Design review of a minibinder against an Acidimicrobiales lipoprotein

A proline flanked by a threonine and a phenylalanine formed the most distinctive part of the site, a largely nonpolar patch on a loop of this Acidimicrobiales lipoprotein. None of the binders was made or assayed, and all structures and binding effects are predictions.

The target sequence, possibly one domain of the protein: MRNRTAVVAMAVMLGGLTVACSDSEGGAKLYDRAPVPAVPDQTSAIPATGQLPDGQYWADAAEVVDGNIELTLMQAFFGPSCITALGEEDCPNDYGVQVEPSLTMLVMADSTLTATVAADSGQNYVVFGDELSTLISGGQPAGSAPDAYSYTPFPFLVTIDGGVVTELHQIWVP

The starting binder, of 81 residues: DVDRRLIKYRRFYDDDGDTIFLKITLFLDRDGDVRDISVKVHRIRNPNYDDRDRDDRDEYRRIRVRDLKGRVHVIDVLIER

Predicted structure:
């Protein structure tokens, strides 16, 4: 069937002055400290095809294109059960992902989405707008980032509500 | 066309204690066979190592990945300094 929704090249979305405007609206500032997300016991079943139902999913986030996030859905395994599910080679540090035929799709982000990225096992940082796009596409953190911060492409816990991404929180993989 | 991917992660440390993180993407065709492999390398510098002592040579690492059909793919990955 079709997979034309996968965008090949990441266009840097400048979004005009959104970063400058959003800093002062009483919301979170870029690289504010954020709590680590709670890891759910289970996430939503990955659909075989078609629309992504509302729910919570593990996903790789690779690009942002015109307000849409390129997501590759995954199952993630944490702790000793990883070896049982995936075998030892695919469970470094008791973490792994199992990928049945995985859908890659663009999903619109809520216009006010504030994401968090993992710095270590106890600390996330707030990112949004062009900074999220820069990090997930492999660019360098902005000058406001903590000096020791570097982006690692760990999976995100993603909430789909009303057909859009409303939460996007990176998980630190020990 | 079905946009199917298998994503695998590998982590190791170089002689300087830098963490080398690999994101390995296997692009699948409609039969589930691997048609292409992409590797993205992320280096996290060891903050406790003196930069004056660092080895500045690039190196290759041989990486083995297993696909959904159990076939092993061997990739030589360039790890830049």
């Amino acid at each position: 069937m079709r997979n034309r929704t996968a965008v090949v090249a990441m266009a840097v979305m400048l979004g005009g002055l959104t970063v400058a405007c959003s800093d002062s609206e009483g919301g979170a500032k870029l690289y504010d400290r954020a709590p680590v997300p709670a890891v759910p016991d289970q996430t939503s079943a990955i659909p075989a095809t078609g629309q992504l139902p509302d729910g919570q999913y593990w996903a790789d986030a690779a690009e942002v294109v015109d307000g849409n996030i390129e997501l590759t859905l995954m199952q993630a395994f944490f702790g000793p059960s990883c070896i049982t599910a995936l075998g030892e080679e695919d469970c470094p540090n008791d973490y792994g992902v199992q990928v049945e035929p995985s859908l890659t799709m663009l999903v619109m982000a809520d216009s006010t989405l504030t994401a968090t990225v993992a710095a270590d096992s106890g600390q996330n940082y707030v990112v949004f707008g062009d900074e999220l796009s820069t990090l997930i596409s492999g660019g360098q953190p902005a000058g406001s980032a903590p000096d020791a911060y570097s982006y690692t492409p760990f999976p995100f816990l993603v909430t789909i509500d009303g057909g859009v991404v409303t939460e996007l929180h990176q998980i630190w993989v020990p | 066309d079905v946009d199917r991917r298998l994503i695998k992660y590998r982590r190791f440390y170089d002689d300087d204690g830098d963490t080398i993180f690999l994101k390995i993407t296997l692009f699948l065709d409609r039969d589930g066979d691997v048609r292409d492999i992409s590797v993205k390398v992320h280096r996290i510098r060891n903050p406790n190592y003196d930069d004056r002592d660092r080895d500045d040579r690039d190196e290759y690492r041989r990486i083995r990945v297993r696909d959904l059909k159990g076939r092993v793919h061997v990739i030589d990955v360039l790890i830049e300094r």

That proline, P153, met binder residues F21, K23 and H42. Nearby, the binder's first strand ran past target V99 and P101 and placed charged or polar groups against the acidic D60, E70 and D90. Each trial was compared with the baseline, the best design up to that point.

Trial 1, K8M+R10Q+F21I, was predicted to weaken binding greatly. Binder K8 and R10, on the first strand, had formed salt bridges with target D90, while F21, on the second, had rested against T152, P153 and F154. The variant removed both charges and the aromatic ring. It could not be placed reliably on the target, so its contacts were unknown and no one mutation could be blamed.

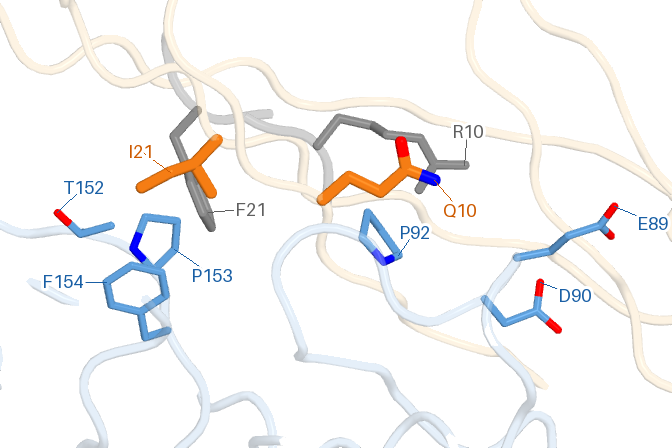
F21I and R10Q near target D90, T152, P153 and F154, with old side chains gray, new ones orange and target residues blue. Only one of the repeated predictions is pictured each time, with dashes for its possible hydrogen bonds; a bond that most other predictions lack is treated as absent in the text.

Trial 2, R5M+Y9Q+H42K, also gave a large predicted loss. Binder R5 had paired with target E70, Y9 had hydrogen-bonded to D60 and touched V97, and H42, on the third strand, had leaned on P153. Methionine cannot form a salt bridge, and the other replacements traded rings for flexible chains. Any of these might explain the uncertain binding mode.

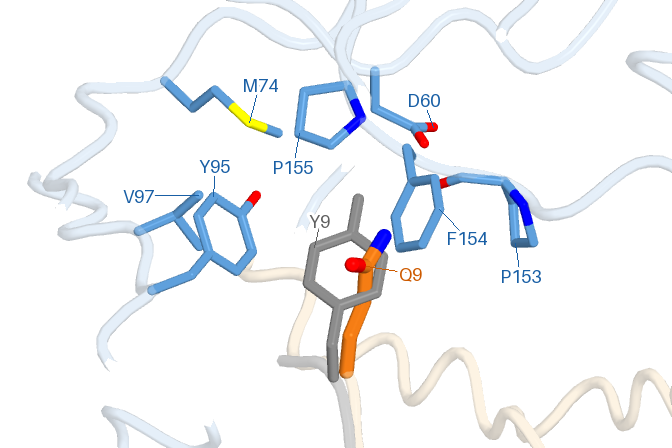
Y9Q, overlaid on the earlier design's pose, near target D60, V97 and P153.

In trial 3, D1G+D3E+R11A was expected to reduce affinity sharply. Binder D1 had no lasting contact, D3 in the opening loop shared a backbone hydrogen bond with target T104, and R11 bonded to the backbone of V173 and P174. Alanine cannot replace arginine's long polar reach, whereas glutamate could in principle keep a backbone bond. No dependable complex emerged to settle the cause.

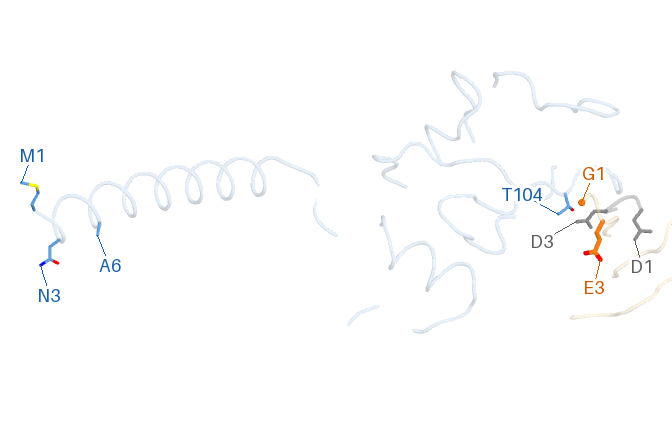
D3E and D1G with target M1, N3, A6 and T104.

Trial 4, I7R+Y9R+R11I, was predicted to weaken binding severely. On the binder's first strand, I7 had fitted against target D60 and T72, next to the hydrogen bond from Y9 to D60. Arginines might seem suited to an aspartate, but their length may have disturbed this fit, and isoleucine could not supply R11's hydrogen bonding. The variant's position remained unresolved.

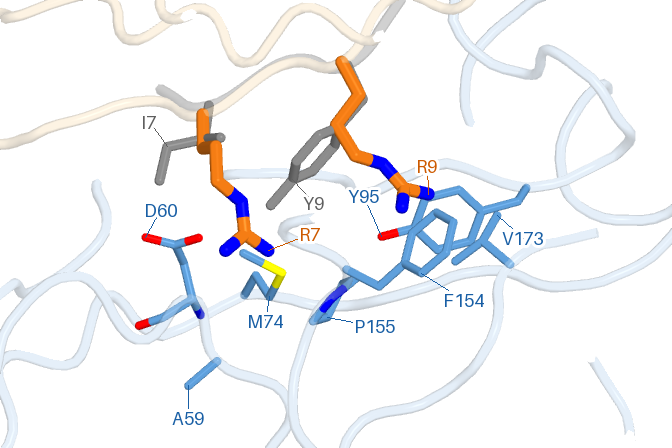
Y9R and I7R, overlaid on the earlier design's pose, near target D60, M74 and F154.

A large predicted loss followed R4W+F21I+R66K in trial 5. Binder R4 had lain against target P101, and R66, on the fourth strand, had only grazed E89. Tryptophan added rigid bulk to the first strand, while isoleucine again replaced the flat ring over the P153 loop. Without a trustworthy pose, these possible costs could not be separated.

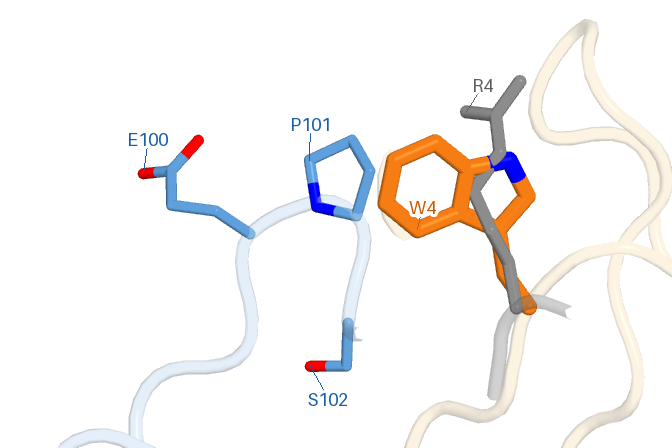
R4W, overlaid on the earlier design's pose, beside target E100, P101 and S102.

Trial 6, I44V, left predicted affinity essentially unchanged. Binder I44, on the third strand, had brushed target S150 and T152. The shorter valine settled against S150, and R5 gained a backbone hydrogen bond to target S102. This edge of the interface seemed to accept either branched side chain. The starting design remained the baseline.

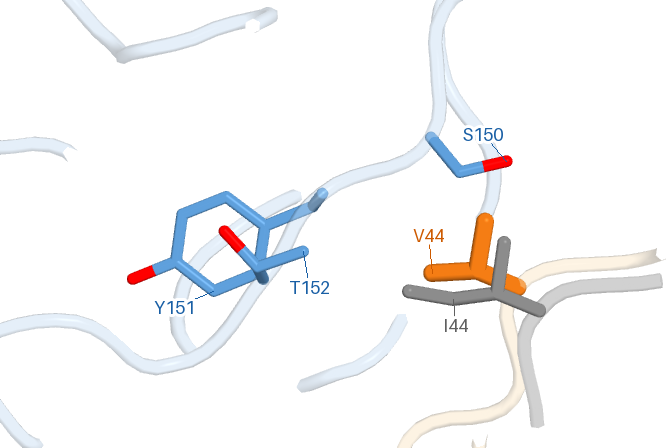
I44V beside target S150, Y151 and T152.

Trial 7, K8R+F21L+R64D, was expected to reduce affinity substantially. Arginine preserved the charge that binder K8 had offered target D90, and R64, on the fourth strand, had no steady contact to lose. That cast suspicion on leucine, which lacks the broad face F21 presented to the P153 loop. The charge reversal at 64 could also have mattered, and the model offered no reliable arrangement to inspect.

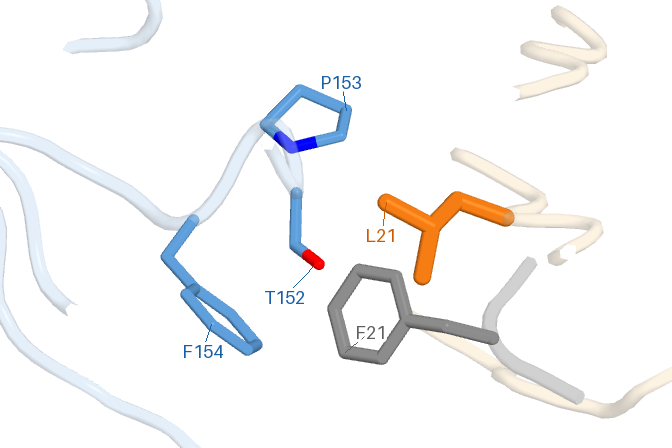
F21L against target T152, P153 and F154.

In trial 8, I7V alone produced a large predicted loss. Binder I7 had nestled against target D60 and T72, and with valine the binder no longer had a convincing placement. The same removal of one carbon had been harmless at position 44. Here, isoleucine's full length was probably needed to fill the space between the two proteins.

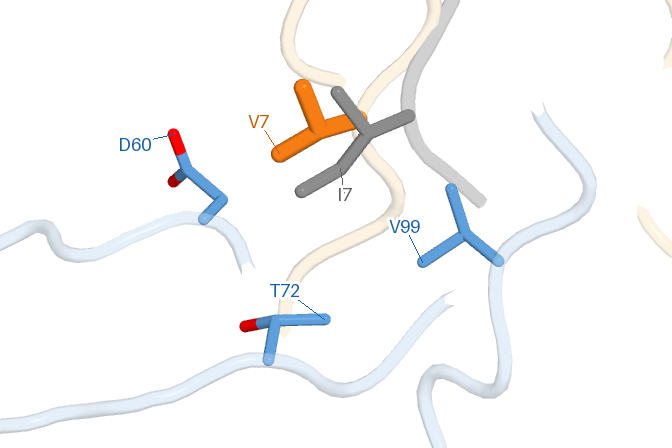
I7V among target D60, T72 and V99.

Trial 9, D1G+D3F+R11H, was predicted to weaken binding considerably. It put a bulky ring where binder D3 had met target T104, and shortened the side chain that had reached from position 11 to V173 and P174. No secure pose was found. The same positions had changed together in trial 3, so their individual roles stayed unclear.

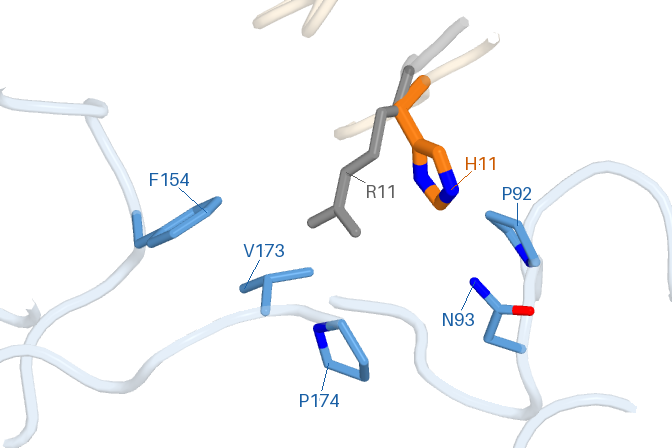
R11H near target F154, V173 and P174.

Trial 10, V2F+L6M+F21Y, gave a predicted loss, though a milder one than the earlier losses. Binder V2, in the opening loop, had no persistent contact, and L6 had touched target V99. Tyrosine kept a ring at 21, which may have limited the damage, but added a hydroxyl near a largely nonpolar patch. The pose was too doubtful to confirm this reading.

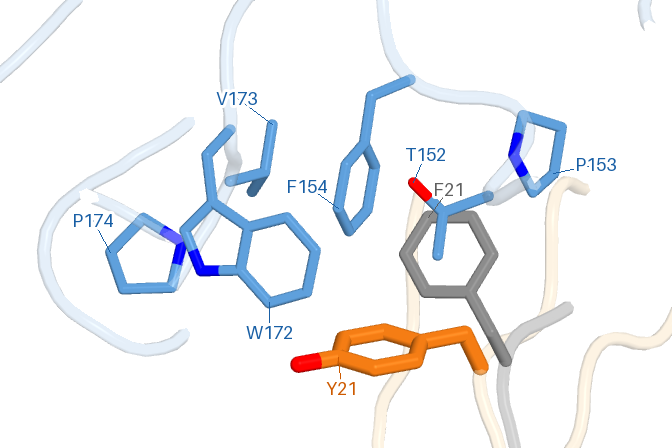
F21Y near target T152, P153, F154 and W172.

With R5N+L6M+F21L, trial 11 was expected to reduce affinity steeply. Asparagine is shorter than binder R5 and lacks the charge that had paired with target E70. Methionine offered V99 a more flexible partner, and leucine removed the ring over P153. Several contacts were thus at risk together, and the complex could not be modelled with confidence.

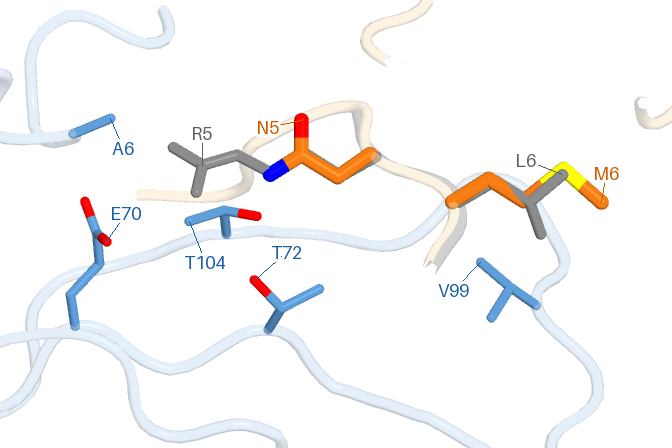
R5N and L6M, overlaid on the earlier design's pose, near target E70, V99 and T104.

Trial 12, K8L+G17D+L68H, was predicted to strengthen binding and became the baseline. Binder L8 gave up lysine's salt bridge with target D90 and packed against V99. In a binder loop, H68 rested on P101, where leucine had only skimmed V99. D17, on the second strand, stayed out of steady contact, like the glycine before it. Better packing around V99 and P101 was a plausible cause, although no mutation was isolated. R10 also lost its bridge to D90, suggesting that this pairing was dispensable and did not by itself explain trial 1.

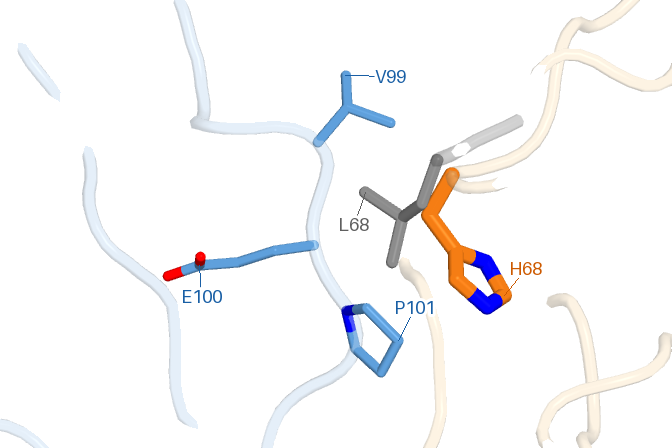
L68H beside target V99, E100 and P101.

Trial 13, L8K+F21L+H68V, brought a large predicted loss. It returned a charge to the binder position that now touched target V99, removed the histidine ring from P101, and again put leucine at 21. The binding mode became uncertain. Every variant that changed F21 had fared worse, which suggested a role for its ring, though other mutations always came with it.

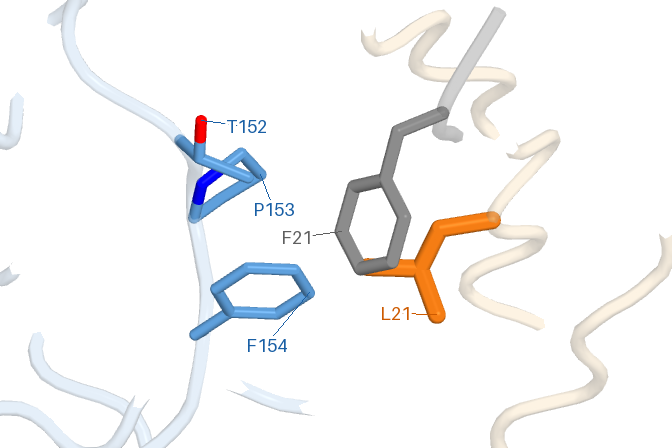
F21L beside the target loop of T152, P153 and F154.

Trial 14, H42F, was expected to enhance affinity and was carried forward. In the baseline, binder H42 had touched target Y151 and P153. Phenylalanine kept those contacts and also reached I136 and G138, so a larger, nonpolar ring appeared to suit this hydrophobic spot better. Elsewhere, binder V2 came against target T49, while K23 slipped off P153. As a single mutation, H42F could be credited with the predicted gain.

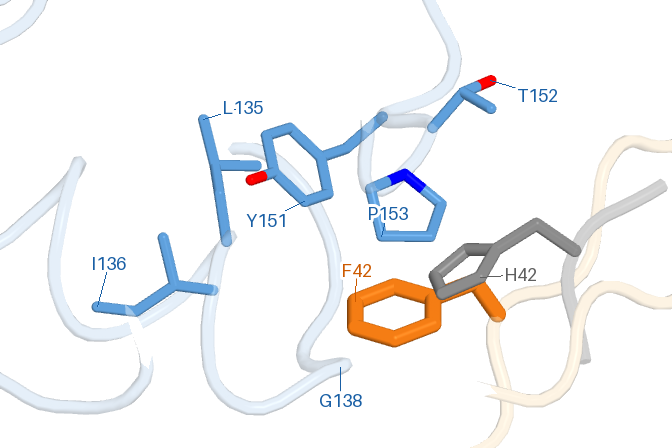
H42F among target I136, G138, Y151 and P153.

Trial 15, R5K+I7A+I44Q, was predicted to weaken binding drastically. Binder R5 had held a salt bridge with target E70 and a backbone bond with S102, both of which lysine might retain. Glutamine made position 44 polar where it met S150 and T152. No reliable pose survived, and given the result for I7V, the still smaller alanine against D60 and T72 was the likeliest cause.

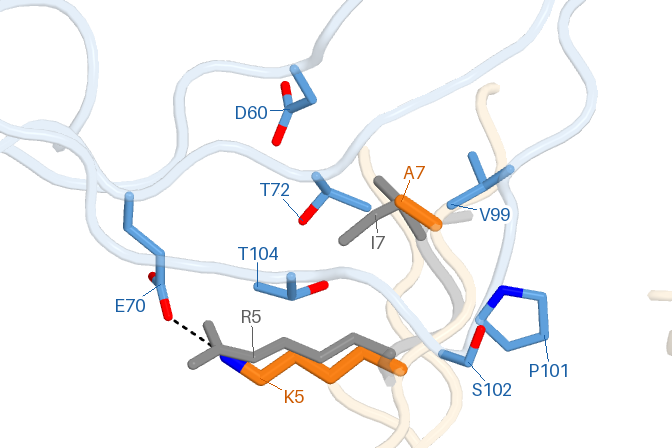
R5K and I7A near target D60, E70, T72 and S102.

In trial 16, L28F+I44V+R45P gave a predicted gain and became the baseline. Binder F28, on the second strand, lay against target P101 as leucine had. V44 kept contact with S150 but not T152, and P45, in the following loop, only grazed S150, like the arginine it replaced. K23 returned to P153. An aromatic face on P101 or a stiffer loop may have helped, since I44V had been neutral earlier, but the contacts did not clearly explain the result.

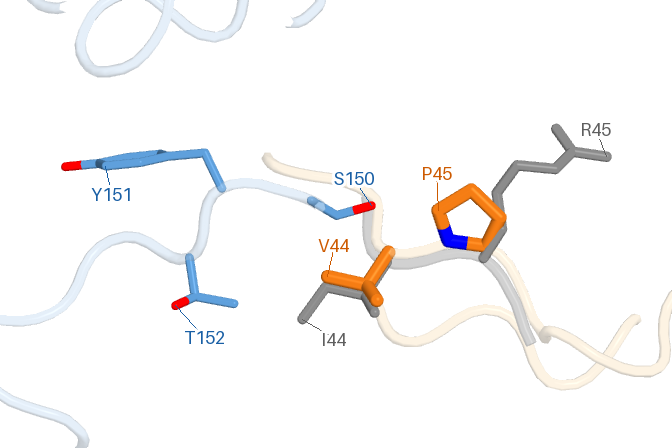
I44V and R45P near target S150, Y151 and T152.

The best design overall came from trial 16 and carried K8L+G17D+L28F+H42F+I44V+R45P+L68H. It had a confidently modelled interface and was predicted to bind far more strongly than the starting design.

Its sequence: DVDRRLILYRRFYDDDDDTIFLKITLFFDRDGDVRDISVKVFRVPNPNYDDRDRDDRDEYRRIRVRDHKGRVHVIDVLIER

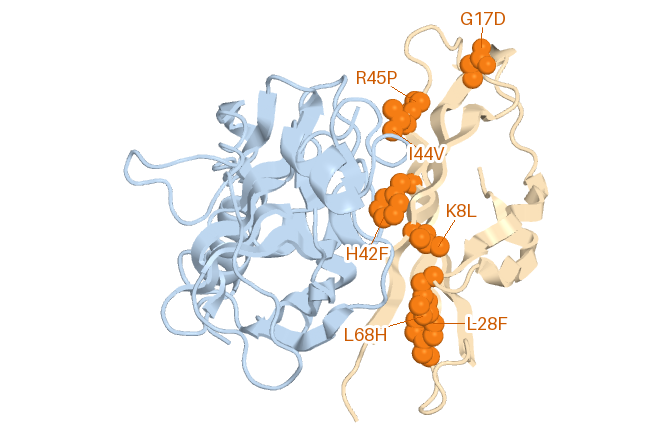
The final complex, with the target pale blue, the binder pale orange and side chains that differ from the start as orange spheres.

The predictions favored a binder that covered both target prolines. Around P153, they favored phenylalanine at binder position 42, reaching toward I136, and less directly supported keeping F21. Around P101, the best design used F28 and H68, with R4 alongside and L6 on V99, although their separate contributions were unknown. Between these patches, position 7 appeared to need isoleucine's full length against D60 and T72.

Polar contacts completed the modelled interface. Binder Y9 and K23 engaged target D60, R5 paired with E70, K40 bonded to the backbone of A62 and I136, and the backbones of D3 and R5 met T104 and S102. Salt bridges to D90 appeared unnecessary, and position 44 accepted isoleucine or valine. The predictions argued most clearly against shortening I7 and, with less certainty, against removing the ring at 21 or replacing R5 and Y9.